Q: The target is two-on-two hemoglobin-3, with this sequence: MQSLQDKASEWSGVAAADAFAIDDGNIFEALGGTPQPFVDLSTNFYTRVYEDEEEWFREIFAGSKKEDAIQNQYEFLIQRMGGPPLFSQRRGHPALIGRHRPFLVTHRAAERWLHHMQQALDTTESIDADSKTKMMDFFRHTAYFLVAGNEMTRQQSQGVACKHATSKPAE

The starting minibinder is: SEDERLILALIAEIEYYLRILRSYARALKGRSEKSYQIIKKMIRKAEAGLAEVKKVLARGGTAEEVEPYYLFSFYFFQ

A: All structures and binding effects discussed here are computed predictions, not measurements.

Q: Does changing the binder's loop residue phenylalanine 76 to tryptophan improve binding?

A: No, predicted binding is neither better nor worse, so the starting design remains the incumbent. The phenylalanine rests against the target's own Phe76 and Phe138. The larger tryptophan keeps both and reaches target Trp113 and Thr142. The binder also shifts, forming a salt bridge from its Arg31 to target Glu29 but losing the hydrogen bond from its Gln78 to target Ser64. These changes may offset one another.

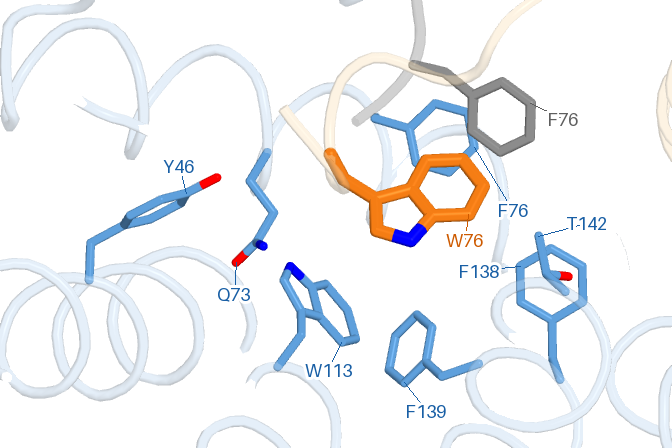
Phenylalanine 76 to tryptophan near target Phe76, Trp113, Phe138 and Thr142, with the old side chain in gray overlaid on the new pose, the new one in orange and target residues in blue. Only one of the repeated predictions is pictured each time, with dashes for its possible hydrogen bonds; a bond that most other predictions lack is treated as absent in the text.

Q: Is tyrosine 16 to glutamate, in the binder's first helix, expected to keep, gain or lose binding?

A: It is likely to lose a great deal. Tyr16 lies against target Gln5, Phe20 and Phe145, and both touches and hydrogen-bonds to His141 and Thr142. With glutamate, the binder cannot be placed reliably, so its new contacts are unknown. A short, charged side chain is probably a poor substitute for a ring among aromatic neighbours.

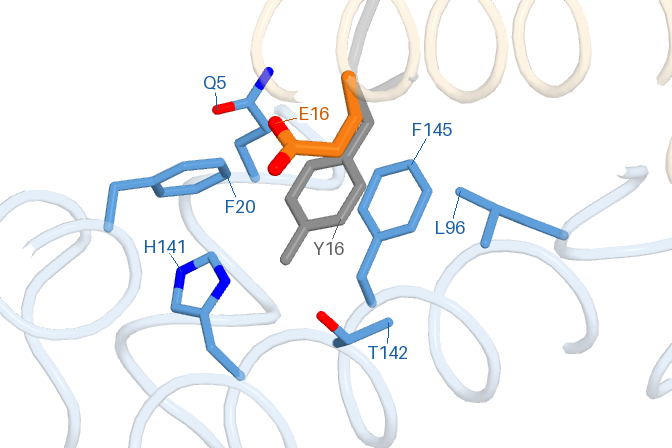
Tyrosine 16 to glutamate, overlaid on the earlier pose, with target Gln5, Phe20, His141, Thr142 and Phe145.

Q: Does leucine 71 to lysine, in the third helix, cost us anything in binding?

A: No, it brings a large predicted gain, and this variant becomes the incumbent. Leu71 has no consistent partner on the target, and the lysine only grazes target Pro94 and Ala95. The binder repositions, however, and its Glu13 forms a salt bridge with target Arg101, while its Lys45 and Tyr75 leave target His93 and Phe87, respectively. The benefit may come from that rearrangement, since the lysine's own contacts explain little.

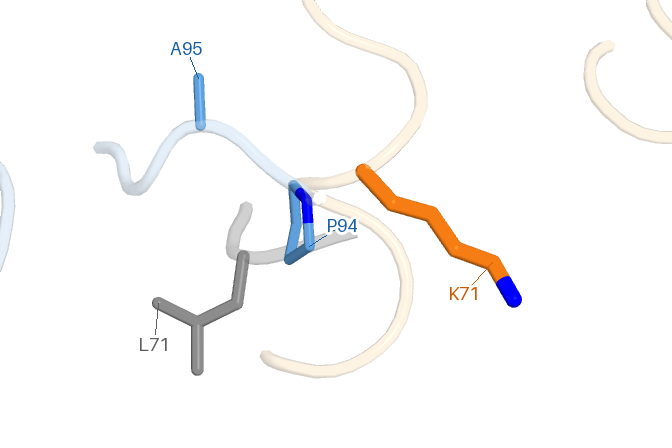
Leucine 71 to lysine beside target Pro94 and Ala95, with the old binder overlaid on the new pose.

Q: With Lys71 carried forward, is neighbouring tyrosine 70 to arginine an improvement?

A: No, it is predicted to be a large regression. Tyr70 leans on target Ile97, whereas arginine only brushes His100. The pose moves, and although binder Tyr24 and Met42 pick up contacts, the salt bridge from binder Glu13 to target Arg101 disappears. This stretch of the target carries Arg99 as well as Arg101, so a positive charge here may be repelled.

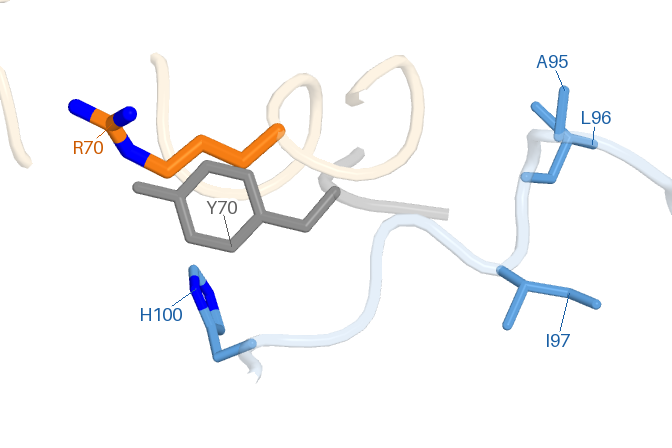
Tyrosine 70 to arginine, with target Ala95, Leu96, Ile97 and His100.

Q: Should we expect arginine 19 to aspartate, in the first helix, to keep, gain or lose binding?

A: Expect a heavy loss. Arg19 hydrogen-bonds to target Gln5 and lies against Phe20, and the aspartate variant has no dependable predicted pose. Aspartate reverses the charge, has much less reach and is less suited to a helix, any of which could contribute.

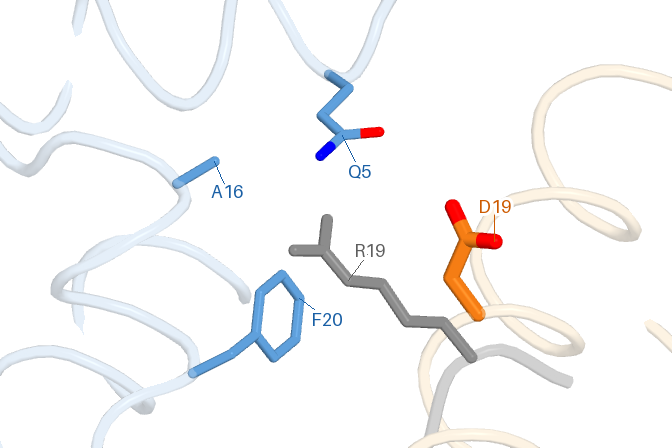
Arginine 19 to aspartate, with target Gln5, Ala16 and Phe20.

Q: Is there a binding cost to lysine 45 to glutamate, in the second helix?

A: No, it is predicted to gain binding, and Glu45 joins Lys71 in the incumbent. Lys45 has no stable target contact going into this round, whereas glutamate hydrogen-bonds to His93 in a target loop. A carboxylate is a good acceptor for a histidine's ring NH, which plausibly helps. So may the accompanying changes: binder Met42 meets that same histidine, and target Arg99 gains a salt bridge with binder Glu67 and contact with binder Tyr70.

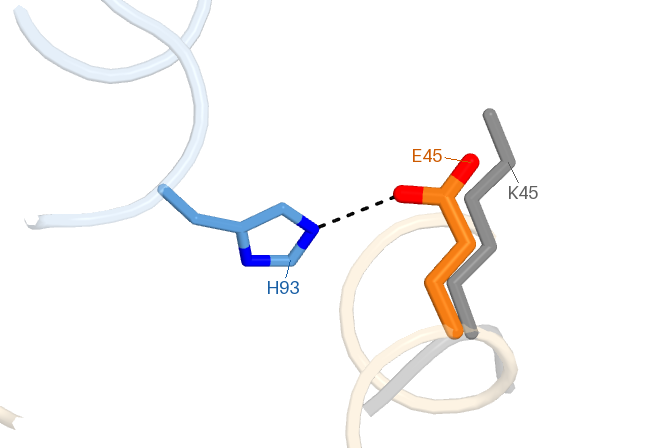
Lysine 45 to glutamate, with target His93.

Q: Does tyrosine 24 to glutamate, in the first helix, represent an improvement?

A: No, the prediction is a severe regression. Tyr24 covers target Gln79, Gly82 and Pro85 and hydrogen-bonds to the backbone of Gly83. Glutamate instead hydrogen-bonds to target Gln79 and sits against it and Arg80, while binder Glu67 loses its salt bridge to target Arg99. In this design, the new polar contact apparently fails to make up for those losses.

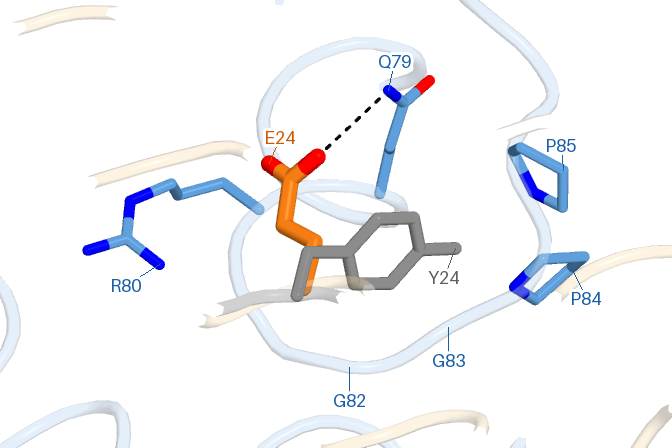
Tyrosine 24 to glutamate, with target Gln79, Arg80, Gly82, Gly83 and Pro85.

Q: Would tyrosine 70 to glutamine keep, gain or lose binding?

A: It is likely to keep it, leaving the incumbent unchanged. Tyr70 now rests on target Gly98 and Arg99, while glutamine makes only glancing contact with Leu96 and Arg99. The ring therefore seems dispensable. Tolerance of a neutral replacement also fits the idea that arginine's trouble here is its charge.

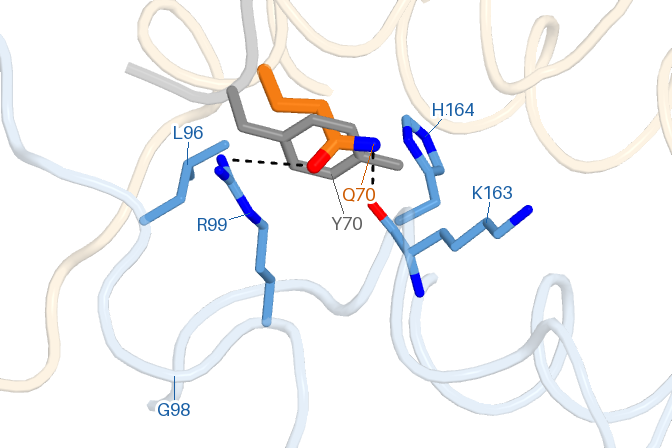
Tyrosine 70 to glutamine, with target Leu96, Gly98 and Arg99.

Q: Does phenylalanine 77 to arginine, in the binder's terminal loop, cost us anything?

A: Yes, predicted binding falls sharply. Phe77 nestles among target Trp113, Thr142, Ala143 and Leu146, a largely nonpolar patch. Arginine leaves these for target Phe103, probably because burying its charge there is unfavorable. New contacts from binder Glu67 and Phe76 do not compensate.

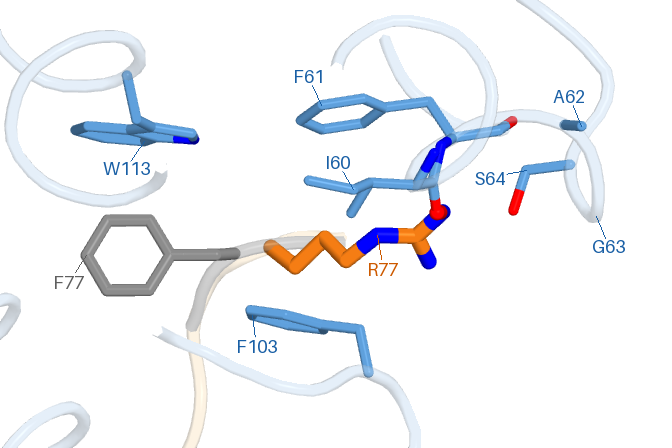
Phenylalanine 77 to arginine, with target Phe61, Ser64, Phe103 and Trp113.

Q: Is tyrosine 70 to tryptophan an improvement on the incumbent?

A: No, modelled binding is about level, and tyrosine stays. Tryptophan exchanges contact with target Gly98 and Arg99 for contact with Arg101. Either aromatic ring can lie along an arginine, so this may be an even trade.

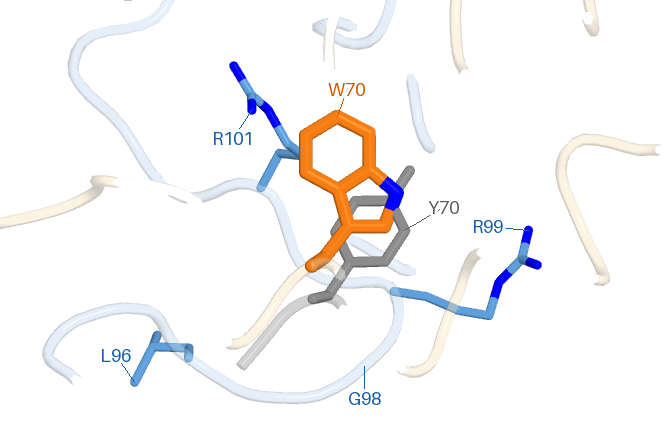
Tyrosine 70 to tryptophan, with target Leu96, Gly98, Arg99 and Arg101.

Q: What is expected of isoleucine 20 to valine, in the first helix: binding kept, gained or lost?

A: It is likely to lose binding. Ile20 fits against target Arg80 and Phe138. Valine touches both, plus target Phe20, so the partners alone do not explain the decline. Being one carbon smaller, it may fill the space less snugly. Binder Arg5 also loses its hydrogen bond to the backbone of target Met152.

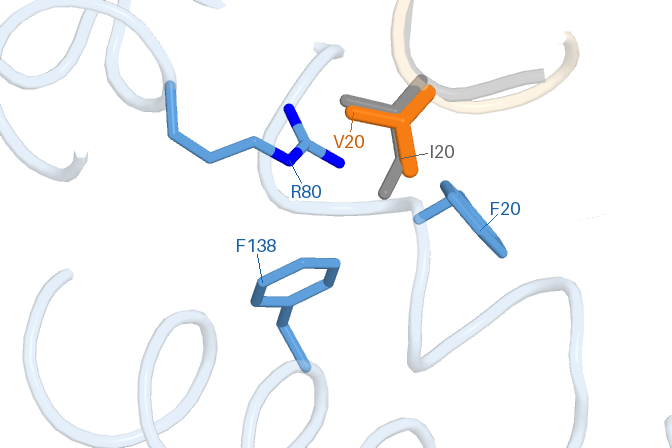
Isoleucine 20 to valine, with target Phe20, Arg80 and Phe138.

Q: Do we give up any binding with serine 73 to phenylalanine, in the terminal loop?

A: No, predicted binding holds, though without a gain the incumbent keeps serine. Ser73 skims target Pro94, Ala95 and Arg101, whereas phenylalanine presses against Leu96, Arg101 and Leu146. The contacts do not show why this fuller packing brings no benefit.

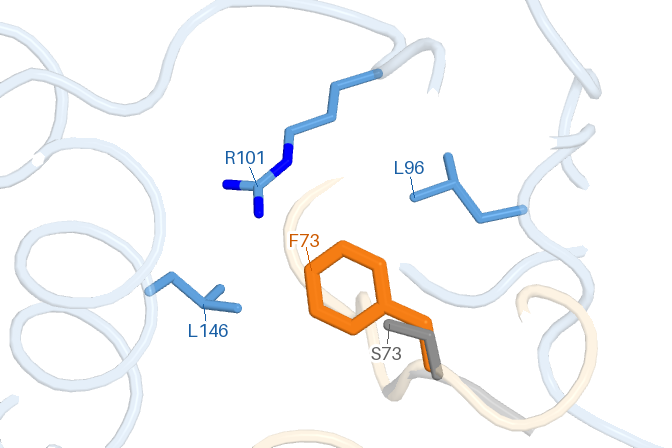
Serine 73 to phenylalanine, with target Leu96, Arg101 and Leu146.

Q: This round combines alanine 9 to valine and tyrosine 24 to glutamate, in the first helix, with phenylalanine 76 to leucine in the terminal loop. Does that improve binding?

A: Yes, it is a predicted improvement, and all three replacements enter the incumbent. Val9 settles against target Leu4, Gly149, Met152 and Thr153, which alanine scarcely reaches. Leu76 trades the target's Phe76 for its Trp113, Phe139 and Thr142. Glu24 again gives up target Gly82, Gly83 and Pro85 for a hydrogen bond to Gln79 and contact with Arg80. Elsewhere, binder Arg31 forms a salt bridge with target Glu29.

Since Glu24 alone is strongly unfavorable, better nonpolar packing at the other two positions may outweigh it, or it may be better tolerated in their company. No single replacement can be given the credit.

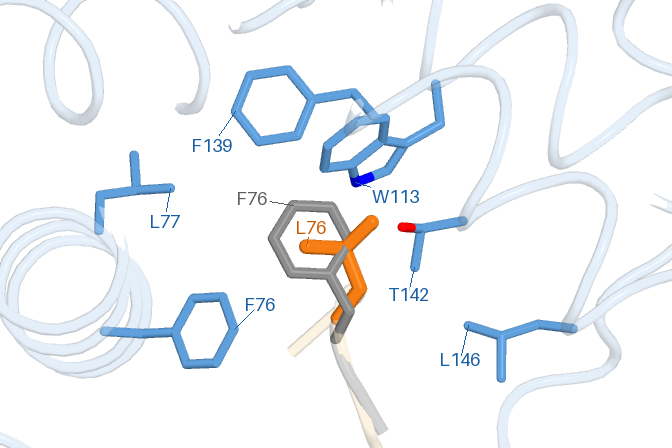
Phenylalanine 76 to leucine, with target Phe76, Trp113, Phe139 and Thr142.

Q: Is phenylalanine 72 to leucine, in the third helix, expected to keep, gain or lose binding?

A: It is likely to keep it, and the incumbent stands. Both side chains lie against target His93, suggesting that this contact does not require an aromatic ring.

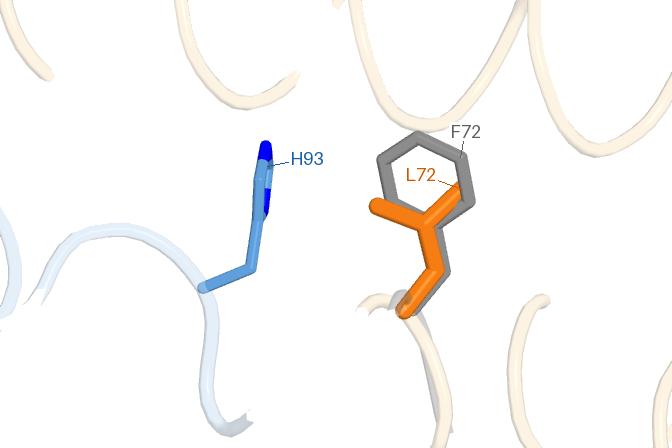
Phenylalanine 72 to leucine, with target His93.

Q: Does tyrosine 75 to proline, in the terminal loop, cost any binding?

A: No cost is predicted, nor any gain, so tyrosine is retained. Tyr75 touches target Leu96, while proline touches Pro94, and neighbouring binder Leu76 swaps target Phe139 for Ala143. The loop seems able to accommodate proline's restricted backbone by finding comparable contacts.

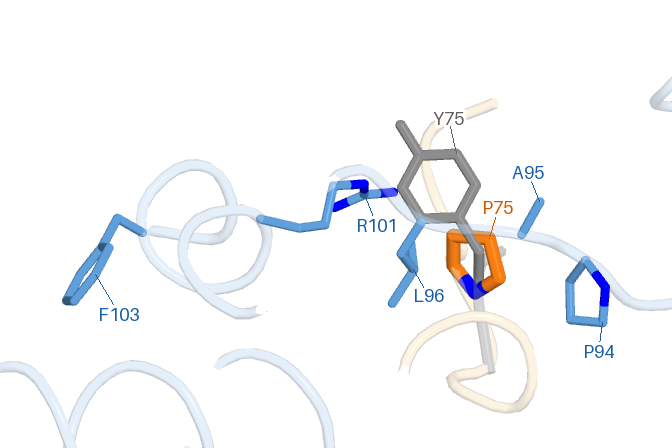
Tyrosine 75 to proline, with target Pro94, Ala95 and Leu96.

Q: Which design comes out best overall?

A: It is the one carrying alanine 9 to valine, tyrosine 24 to glutamate, lysine 45 to glutamate, leucine 71 to lysine and phenylalanine 76 to leucine. It is predicted to bind far better than the start, and its interface is modelled with confidence.

Its sequence is: SEDERLILVLIAEIEYYLRILRSEARALKGRSEKSYQIIKKMIREAEAGLAEVKKVLARGGTAEEVEPYYKFSFYLFQ

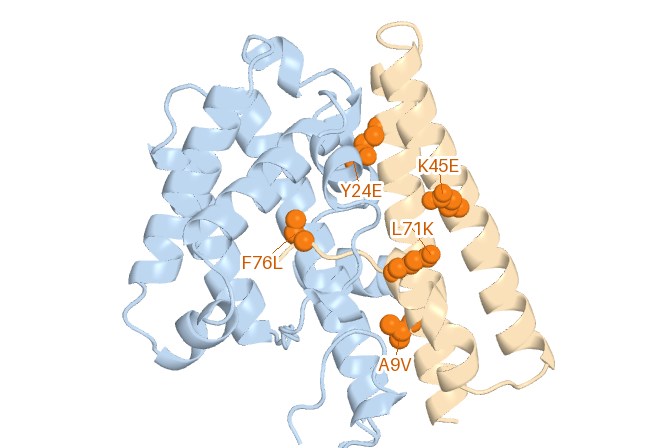
The whole final complex, with the target in pale blue, the binder in pale orange and side chains that differ from the start as orange spheres.

Q: What does this target want from a binder?

A: The predictions favor a first helix fitted closely to the target's nonpolar surface around Phe20, Phe138 and Phe145. Binder Tyr16 supplies a ring that can also hydrogen-bond, Arg19 a long, positive side chain, and Ile20 a hydrophobic one that does better than valine. In the terminal loop, they favor a large nonpolar residue, Phe77, against target Trp113 and Leu146.

Around the target loop containing His93, they favor a hydrogen-bond acceptor at binder position 45 and lysine over leucine at 71, though the latter's effect seems indirect. The nonpolar Val9 and Leu76 are supported only as a set with Glu24. Binder positions 72, 73 and 75 tolerate the replacements tried, as does 70 when they are neutral, and extra bulk at 70, 73 or 76 earns nothing by itself.

The predictions argue against acidic residues at binder positions 16 and 19, arginine at 70 or 77, a smaller side chain at 20, and glutamate at 24 as a lone replacement.